The target is a histidine kinase/HSP90-like ATPase domain-containing protein from Actinomycetota, possibly just one domain of it.

Target sequence: MTGADQQDTITLRLPPSRAFADLSRVGLAALLRIHRIDPGDIGDLATSVHEIAREMTGGGSEVVVEFRITDTEIVVDLTGDGRTIRISSPRA

Its site joins exposed strands to the face of a helix. The binder is an antibody Fv with heavy (HC) and light (LC) variable domains.

Starting design: VH: QVQLVQSGAEVKKPGASVKVSCKAFGYTSTRHPIHWVRQAPGQGLEWVGWIKPKNGETNYAQKFQGRVTMTRDTSISTAYMELSRLRSDDTAVYYCARQKWIGSPFDIWGQGTMVTVSS VL: DIQMTQSPSSVSASVGDRVTIACRASESVFKLLNWYQQRPGKAPQLLIYAASKLQSGVPSRFSGSGSGTDFTLTINSLQPEDFATYYCQQVAEYPYTFGGGTKLEIK

This is the structural model for those sequences.
């Protein structure tokens, strides 16, 4: 592991139901608050996370959402049906 | 304002290498990935790969793996793409482009660098 | 790799016409789909991102729609300056891929 990044890594496992998709957005919002990141500073990241999670949770498979917050960026990996979609925003 | 300025046209023989530069102006160049895209004459757009200028991390399309090297010099806000063992079908305009974050569009493009490979 | 198929490959239309260009992905790209305009001899320029969001400075006669695998770019009231080639691009998975382009010719 590189020593340059301090990061929190949080993993959510969402059942394959759209009822749970919004937990990815709620989880992101909570992490932004913990790290004192203004939601206005990350562009469309939260909207993108929600839209991807909503589509993936409708696909019949568990969706794994990994949040990784480093000194320089916020990264979200969403994995469903054998696919991983990464989106990120610079934080500073 | 915000722009990317590339080095001038190059003419090369098969088997040679070419290194194209892309200098960033008007924004903090270390925050945003730089992508390279090429376009052969009369053809569409083909993604070559990207570099994150802050740490030098790269990702190359499989087609170019082993022949392309992307580097940067952060002190002069410049990214580079070097393509080796050139062939005639590498003749193309090579563009650099900024992506503000992963998943976003390429919002700023360089003017392009024509690389011609001929015997 | 995600293949992007554009149709038509070319279209000839008159000023004032409504033109629709389609882009289909071989698997879902969600809304991670962009549209670019390229005039002859110039670099591509961003028109639409996130399937439907208009880039700053782009005329409102351009619009985008779609999600998943099927996307459209629409130009309402075609103008002479819209003569160009249009490309869709997915940014959901590497390698990023572009459609083959649609050349718009003005009669």
């Amino acid at each position: 592991m590189t020593g340059a990044d301090q990061q929190d890594t949080i993993t959510l496992r969402l059942p394959p139901s759209r009822a749970f998709a919004d937990l990815s957005r709620v989880g992101l919002a909570a992490l932004l608050r913990i790290h004192r990141i203004d939601p206005g500073d990350i562009g469309d990241l939260a909207t993108s996370v929600h839209e991807i999670a909503r589509e993936m949770t409708g696909g019949g498979s568990e969706v794994v959402v990994e949040f990784r917050i480093t000194d320089t960026e916020i990264v979200v990996d969403l994995t469903g049906d054998g696919r991983t979609i990464r989106i990120s925003s610079p934080r500073a | 304002q915000v722009q990317l300025v590339q080095s001038g046209a190059e003419v090369k023989k098969p088997g040679a290498s070419v290194k194209v530069s892309c200098k960033a102006f008007g924004y903090t160049s270390t925050r945003h990935p730089i992508h390279w895209v090429r376009q052969a004459p009369g053809q569409g757009l083909e993604w070559v790969g990207w570099i994150k200028p802050k740490n030098g991390e790269t990702n190359y399309a499989q087609k170019f793996q082993g022949r392309v090297t992307m580097t940067r010099d952060t002190s002069i806000s410049t990214a580079y793409m070097e393509l080796s063992r050139l062939r005639s079908d590498d003749t193309a305009v090579y563009y650099c482009a900024r992506q503000k974050w992963i998943g976003s569009p390429f919002d700023i493009w360089g003017q392009g660098t024509m690389v011609t490979v001929s015997s | 790799d995600i293949q992007m198929t554009q149709s038509p490959s070319s279209v000839s239309a008159s000023v004032g016409d409504r033109v629709t260009i389609a882009c289909r992905a071989s698997e879902s790209v969600f809304k991670l789909l962009n549209w670019y305009q390229q005039r002859p001899g110039k670099a591509p320029q961003l028109l639409i991102y996130a399937a439907s969001k208009l880039q700053s400075g782009v005329p409102s006669r351009f619009s985008g729609s779609g999600s998943g695998t099927d996307f459209t770019l629409t130009i309402n009231s075609l103008q002479p300056e819209d003569f160009a080639t249009y490309y869709c691009q997915q940014v959901a998975e590497y390698p990023y891929t572009f459609g083959g382009g649609t050349k718009l010719e003005i009669k």

The target's strands supply Glu73 and the stretch from Arg83 to Pro90, its helix Glu51, Ile52, Glu55 and Met56, and its loops Asp44 and Thr72. Binder residues carry an HC or LC prefix, target residues carry none, and numbering is sequential along each chain. All structures and binding outcomes here are predictions, with no affinity measurements behind them. Each round mutates the incumbent, the best design so far.

Round 1 combines HC Trp101→Leu, LC Ala92→Trp and LC Glu93→Tyr. The original tryptophan rests on Ser88 and Ser89, the alanine grazes Ile85, and the glutamate pairs with Arg83 and touches Ile85. Predicted affinity falls sharply. No reliable bound structure emerges, so the loss cannot be assigned to one mutation.

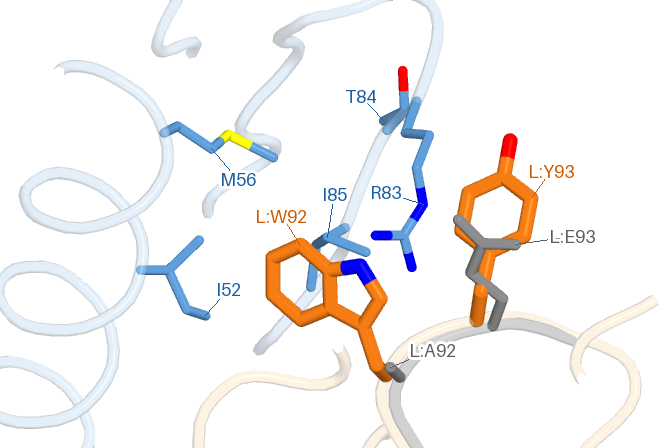
LC Glu93→Tyr and LC Ala92→Trp are overlaid on the earlier pose near Arg83 and Ile85, with old side chains gray, new ones orange and target residues blue. These views use one predicted model apiece and draw its polar contacts as dashes; the text follows the consensus of the predictions, so the two can differ.

Round 2 tries LC Ser28→Gln, LC Phe30→His and LC Lys53→His. The serine hydrogen-bonds to Glu55 and Arg83, the phenylalanine lies against Ile52, Glu55, Met56 and Ile85, and the lysine forms a salt bridge with Asp44. The variant is predicted to bind far more weakly. Its placement is uncertain, though disturbing a hydrophobic patch and a charge pair together could explain the loss.

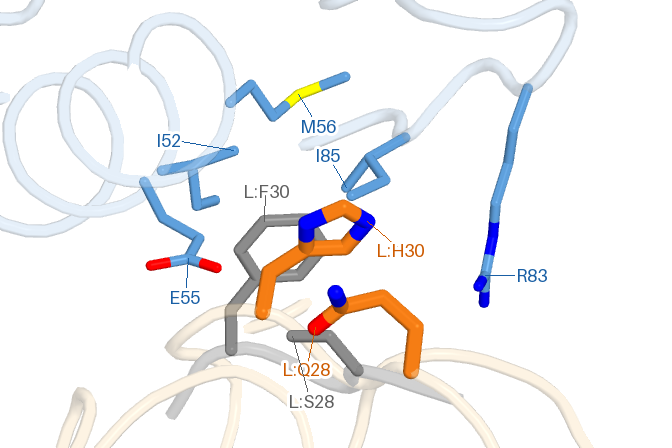
LC Phe30→His and LC Ser28→Gln appear with Ile52, Glu55, Met56, Arg83 and Ile85.

Round 3 makes LC Ser28→Trp, replacing only that partner of Glu55 and Arg83. The modelled interface deteriorates. Both hydrogen bonds survive and LC Ser67 adds one to Glu55, but LC Glu27 loses its salt bridge to Arg83 and LC Glu93 leaves Ile85. The bulky indole may displace its neighbors.

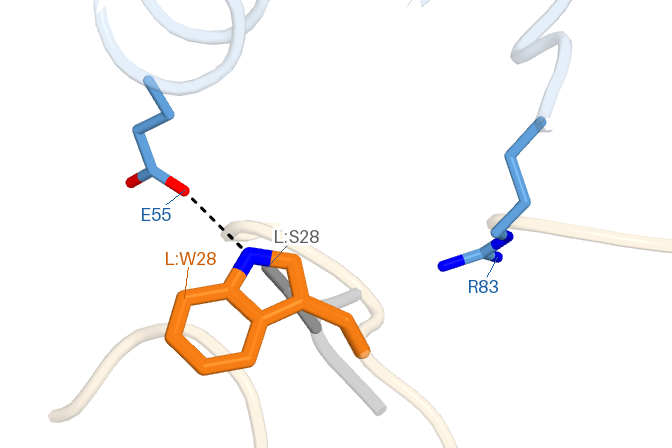
LC Ser28→Trp is shown beside Glu55 and Arg83.

Round 4 introduces HC Arg31→Val and HC Pro33→Tyr in CDR-H1, with LC Glu27→Gln in CDR-L1. The arginine brushes the target's Pro90 and Ala92, the proline has no steady partner, and the glutamate pairs with Arg83. Predicted affinity rises, and all three mutations enter the incumbent. Valine settles against Thr72, tyrosine hydrogen-bonds to Glu73, and glutamine hydrogen-bonds to Arg83. Closer engagement of CDR-H1 plausibly helps, although this round cannot separate the contributions.

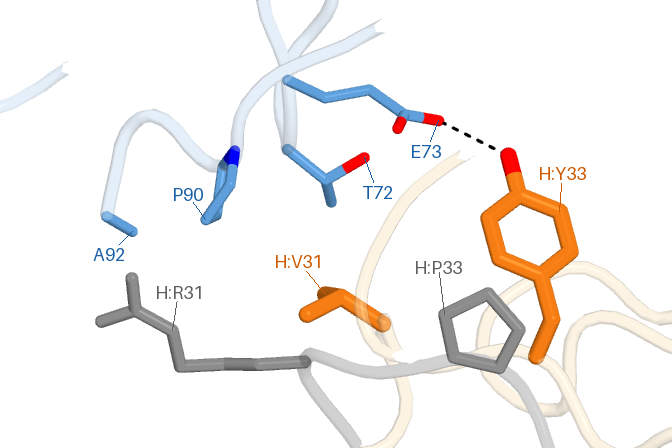
HC Arg31→Val and HC Pro33→Tyr appear with target Thr72, Glu73, Pro90 and Ala92.

Round 5 tests LC Ala92→Tyr in CDR-L3, where alanine skims Thr84, Ile85 and Arg86. The mutation is computed to be strongly unfavorable. The complex cannot be modelled confidently, but there is probably too little room for a ring, which would also fit round 1.

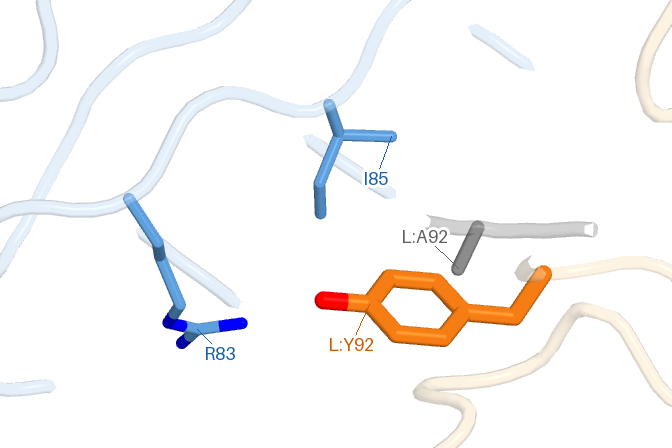
LC Ala92→Tyr is shown near Arg83 and Ile85.

Round 6 makes HC Pro105→Gly at a CDR-H3 position with no lasting target contact. The variant is predicted to bind more tightly and becomes the incumbent. Glycine has no steady contact either. LC Gln27 gains packing against Arg83, while HC Trp101 leaves Ser89 and LC Glu93 leaves Ile85. These shifts do not explain the gain, although a freer loop backbone might.

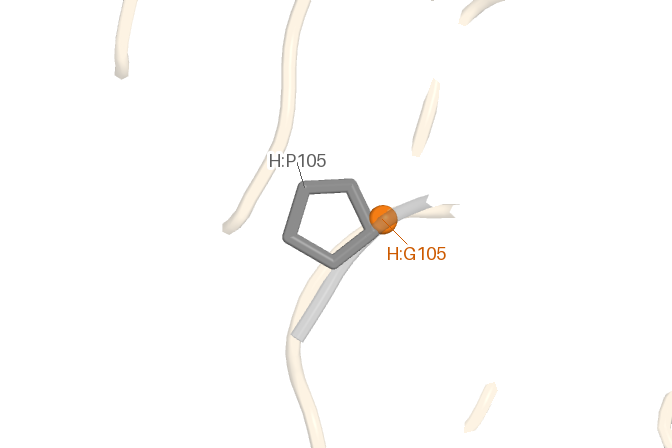
HC Pro105→Gly has no target residue close enough to draw.

In round 7, LC Glu93→Met replaces a salt-bridge partner of Arg83. Predicted affinity falls. Methionine lies against Arg83 and Ile85, but this packing apparently cannot make up for the lost charge pair.

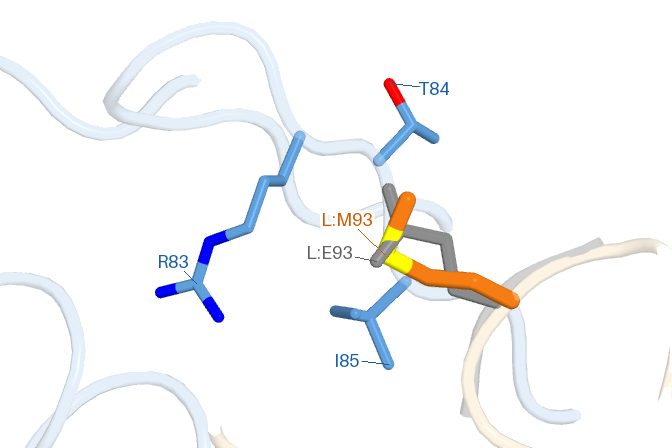
LC Glu93→Met appears beside Arg83, Thr84 and Ile85.

Round 8 pairs the reversion HC Tyr33→Pro with LC Tyr94→Thr. The first tyrosine hydrogen-bonds to Glu73, and the second just reaches Arg86. The modelled interface deteriorates. Neither replacement holds a target contact, and LC Gln27 loses its hydrogen bond to Arg83. This suggests a role for HC Tyr33 without isolating it.

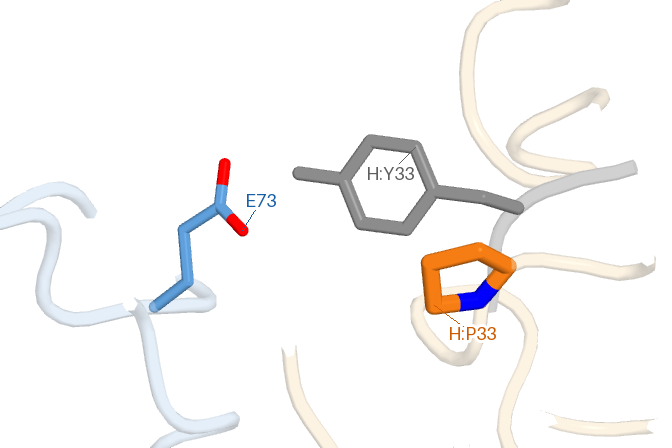
HC Tyr33→Pro is shown with Glu73.

Round 9 combines HC Ile102→Tyr with LC Phe30→His. The isoleucine lies along Arg86, Ile87 and Ser88, making backbone hydrogen bonds to Ser88, while the phenylalanine covers the patch between the helix and Ile85. Predicted binding is much weaker. Two hydrophobic contacts have changed at once, and no dependable structure shows which matters more.

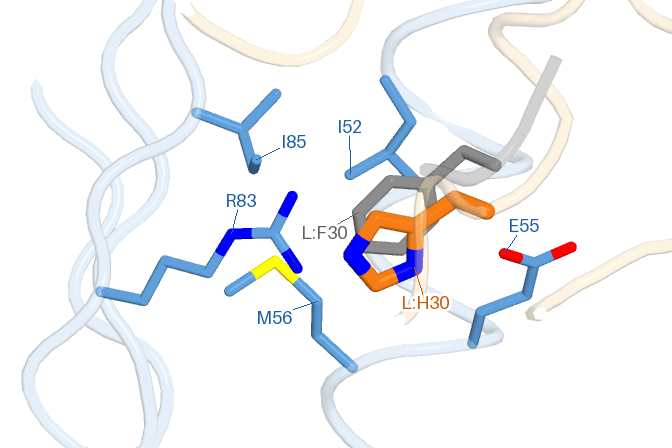
LC Phe30→His appears among Ile52, Glu55, Met56, Arg83 and Ile85.

Round 10 makes the reversion LC Gln27→Glu, where glutamine touches and hydrogen-bonds to Arg83. Predicted affinity is essentially unchanged, and the incumbent keeps glutamine. Glutamate restores the salt bridge, so either polar partner seems adequate. The gain in round 4 therefore probably comes from the HC mutations.

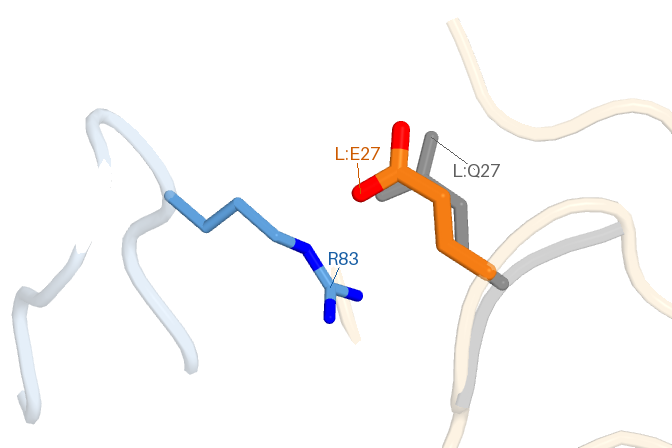
LC Gln27→Glu is shown beside Arg83.

Round 11 tries HC Tyr33→Trp and LC Phe30→Tyr, exchanging the rings that meet Glu73 and the hydrophobic patch, respectively. The pair is computed to be about neutral and is not retained. Tryptophan contacts Glu73, Ser89 and Pro90, and the new tyrosine covers the patch while hydrogen-bonding to Arg83. Lost packing at HC Val31 and HC Trp101, and the approach of HC Glu57 to the like-charged Glu73, may offset these gains.

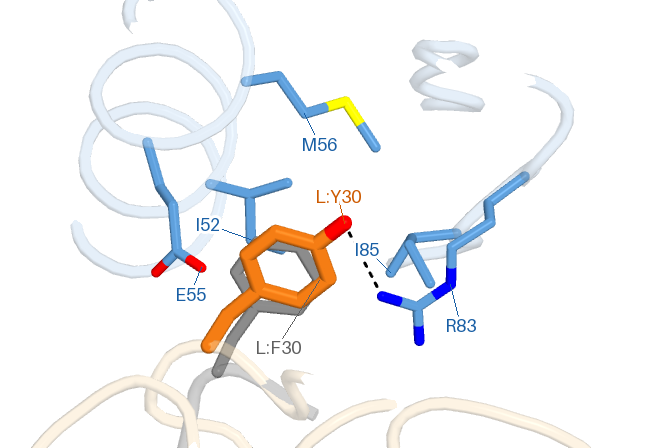
LC Phe30→Tyr appears with Ile52, Glu55, Met56, Arg83 and Ile85.

Round 12 brings together HC Thr30→Val, LC Phe30→Met and LC Glu93→Tyr. The threonine has no steady contact, the phenylalanine covers its patch, and the glutamate pairs with Arg83. Predicted affinity falls steeply. Valine reaches Thr72, but methionine misses Met56, tyrosine offers packing in place of the salt bridge, and LC Ser28 loses its backbone bond to Arg83. A looser hold around Arg83 and the helix is the likely cause.

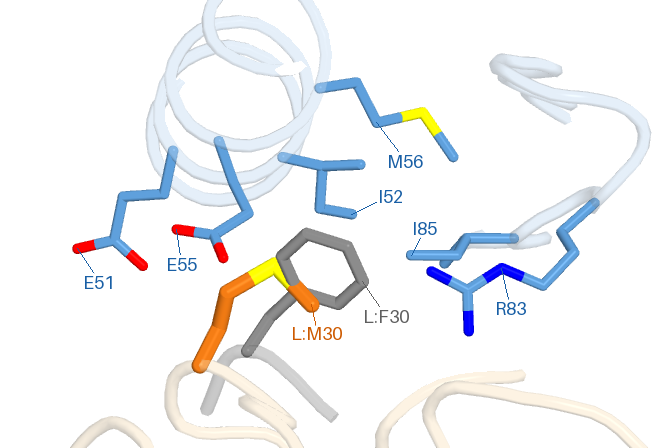
LC Phe30→Met is shown near Ile52, Glu55, Met56 and Ile85.

Round 13 tests HC Ile102→Tyr alone, at the residue lying along Arg86 to Ser88. The modelled interface deteriorates severely. Tyrosine touches Ser48, Ile87 and Ser88, but the backbone hydrogen bonds disappear, and HC Trp101 moves from Ser88 toward Asp41, Ile42 and Gly43. The larger side chain seems to pry CDR-H3 off the strand.

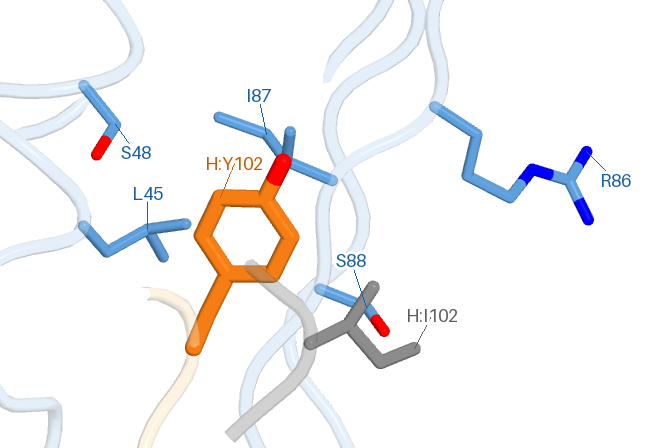
HC Ile102→Tyr appears near Ser48, Arg86, Ile87 and Ser88, with the old binder overlaid on the new pose.

Round 14 makes HC Ile102→Arg and LC Phe30→Ala, changing the residues on that strand and on the hydrophobic patch. The variant is predicted to bind far more weakly. The binder shifts, and arginine keeps the backbone-to-backbone bond with Ser88 but brings positive charge close to Arg86, while alanine hardly reaches the patch. Repulsion and lost hydrophobic burial probably both contribute.

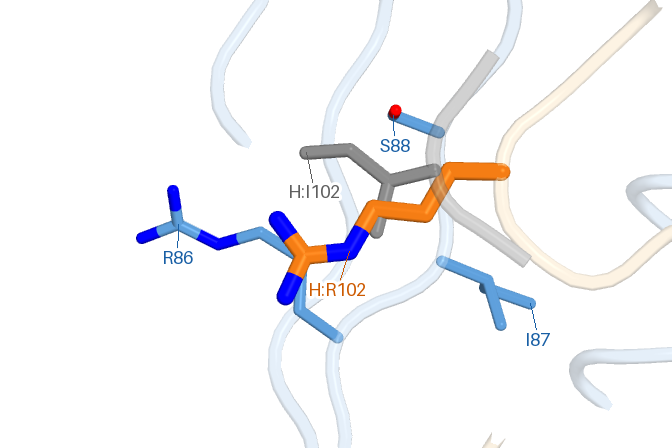
HC Ile102→Arg is shown with Arg86, Ile87 and Ser88.

Round 15 pairs HC His32→Asn with HC Lys54→Ala. The histidine has no stable target contact, and the lysine, in CDR-H2, leans on Thr72. The modelled interface improves, and both mutations join the incumbent. Neither new residue steadily touches the target, so the contacts leave this gain unexplained.

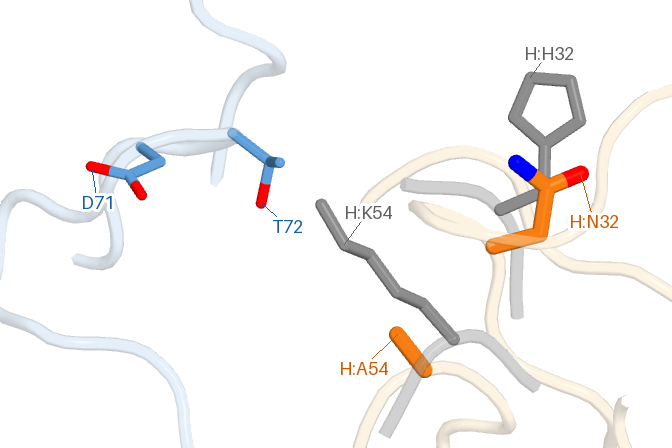
HC Lys54→Ala and HC His32→Asn appear with Asp71 and Thr72.

Round 16 introduces HC Ala54→Trp, LC Gln27→Tyr and LC Ala92→Thr. The HC alanine has no steady partner, the glutamine hydrogen-bonds to Arg83, and the LC alanine grazes Thr84 to Arg86. The combination is computed to be unfavorable. Tryptophan reaches Thr72, Glu73 and Pro90, but the binder shifts, tyrosine fails to hold Arg83, and threonine makes only glancing contact. HC Val31 and HC Trp101 also lose packing, so the new contacts seem to cost established ones.

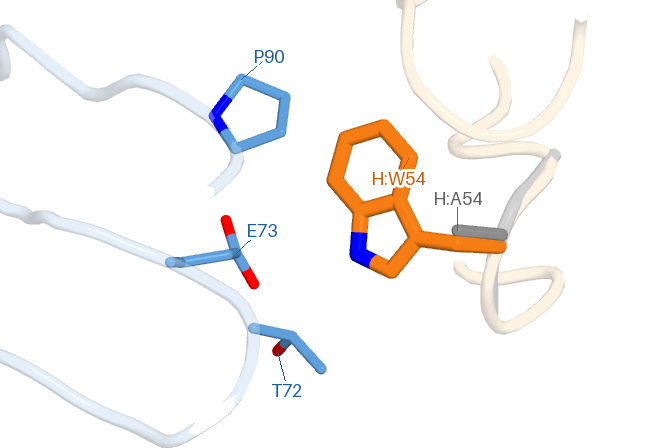
HC Ala54→Trp appears near Thr72, Glu73 and Pro90, with the old binder overlaid on the new pose.

Round 17 isolates HC Trp101→Leu, where the indole rests on Ser88 and Pro90. Predicted affinity falls. Leucine touches both residues and Ser89 too, so no lost partner accounts for the result. A broad, flat ring may simply cover this surface better.

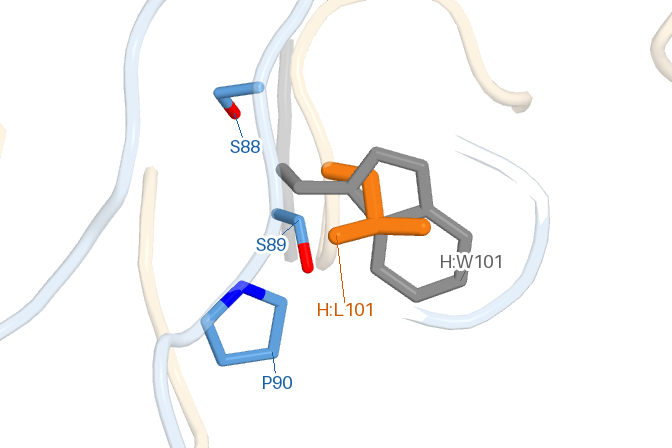
HC Trp101→Leu is shown against Ser88, Ser89 and Pro90.

In round 18, HC Tyr33→Arg replaces the ring that hydrogen-bonds to Glu73. The variant is predicted to bind more weakly, even though arginine forms a salt bridge with Glu73. HC Lys52 already pairs with that carboxylate, so a second positive charge may add too little to repay its desolvation.

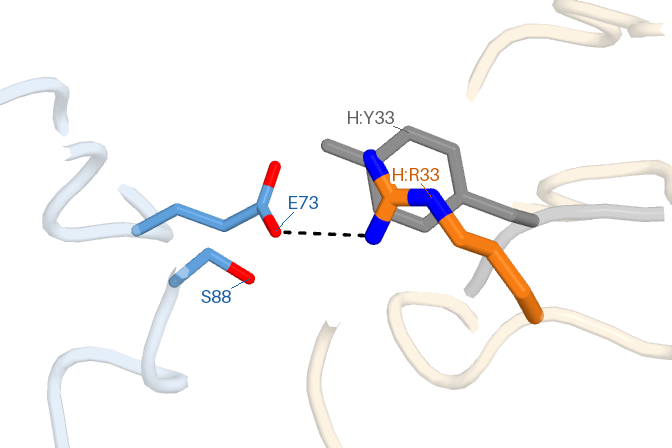
HC Tyr33→Arg appears with Glu73 and Ser88.

The best design overall is the incumbent from round 15, which is predicted to bind far more tightly than the start. It carries HC Arg31→Val, HC His32→Asn, HC Pro33→Tyr, HC Lys54→Ala, HC Pro105→Gly and LC Glu27→Gln.

Final design: VH: QVQLVQSGAEVKKPGASVKVSCKAFGYTSTVNYIHWVRQAPGQGLEWVGWIKPANGETNYAQKFQGRVTMTRDTSISTAYMELSRLRSDDTAVYYCARQKWIGSGFDIWGQGTMVTVSS VL: DIQMTQSPSSVSASVGDRVTIACRASQSVFKLLNWYQQRPGKAPQLLIYAASKLQSGVPSRFSGSGSGTDFTLTINSLQPEDFATYYCQQVAEYPYTFGGGTKLEIK

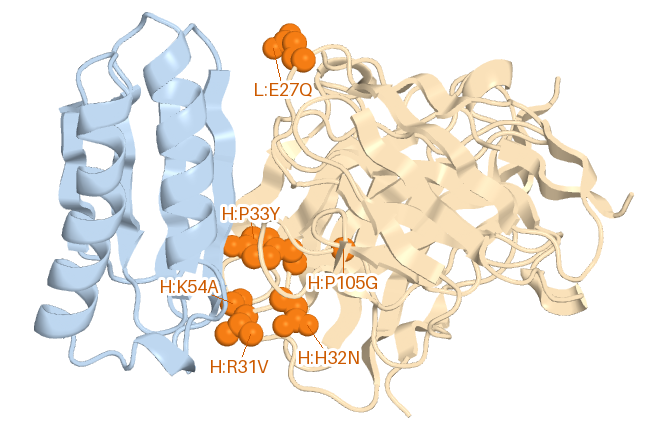
The final complex shows the target in pale blue and the binder in pale orange, with side chains that differ from the start as orange spheres.

Against this target, the predictions favor a binder that holds both the strand and the adjoining hydrophobic patch. On the strand, they prefer isoleucine at HC 102, with its backbone bonded to Ser88, and a broad tryptophan ring at HC 101. Over Ile52, Met56 and Ile85 they favor phenylalanine at LC 30, with tyrosine a possible alternative.

Polar partners surround this core. Arg83 is best matched by glutamate at LC 93 and either glutamine or glutamate at LC 27. Glu73 suits HC Tyr33 alongside HC Lys52, with HC Val31 on nearby Thr72, while LC Ser28 meets Glu55 and LC Lys53 meets Asp44. Glycine at HC 105 and the pair HC Asn32 and HC Ala54 are also favored, despite making no steady contact.

The predictions argue against bulky rings at LC 28, LC 92 and HC 102, against giving up the charge at LC 93, and against arginine at HC 33 or, less certainly, HC 102. An added contact is best judged by what it displaces.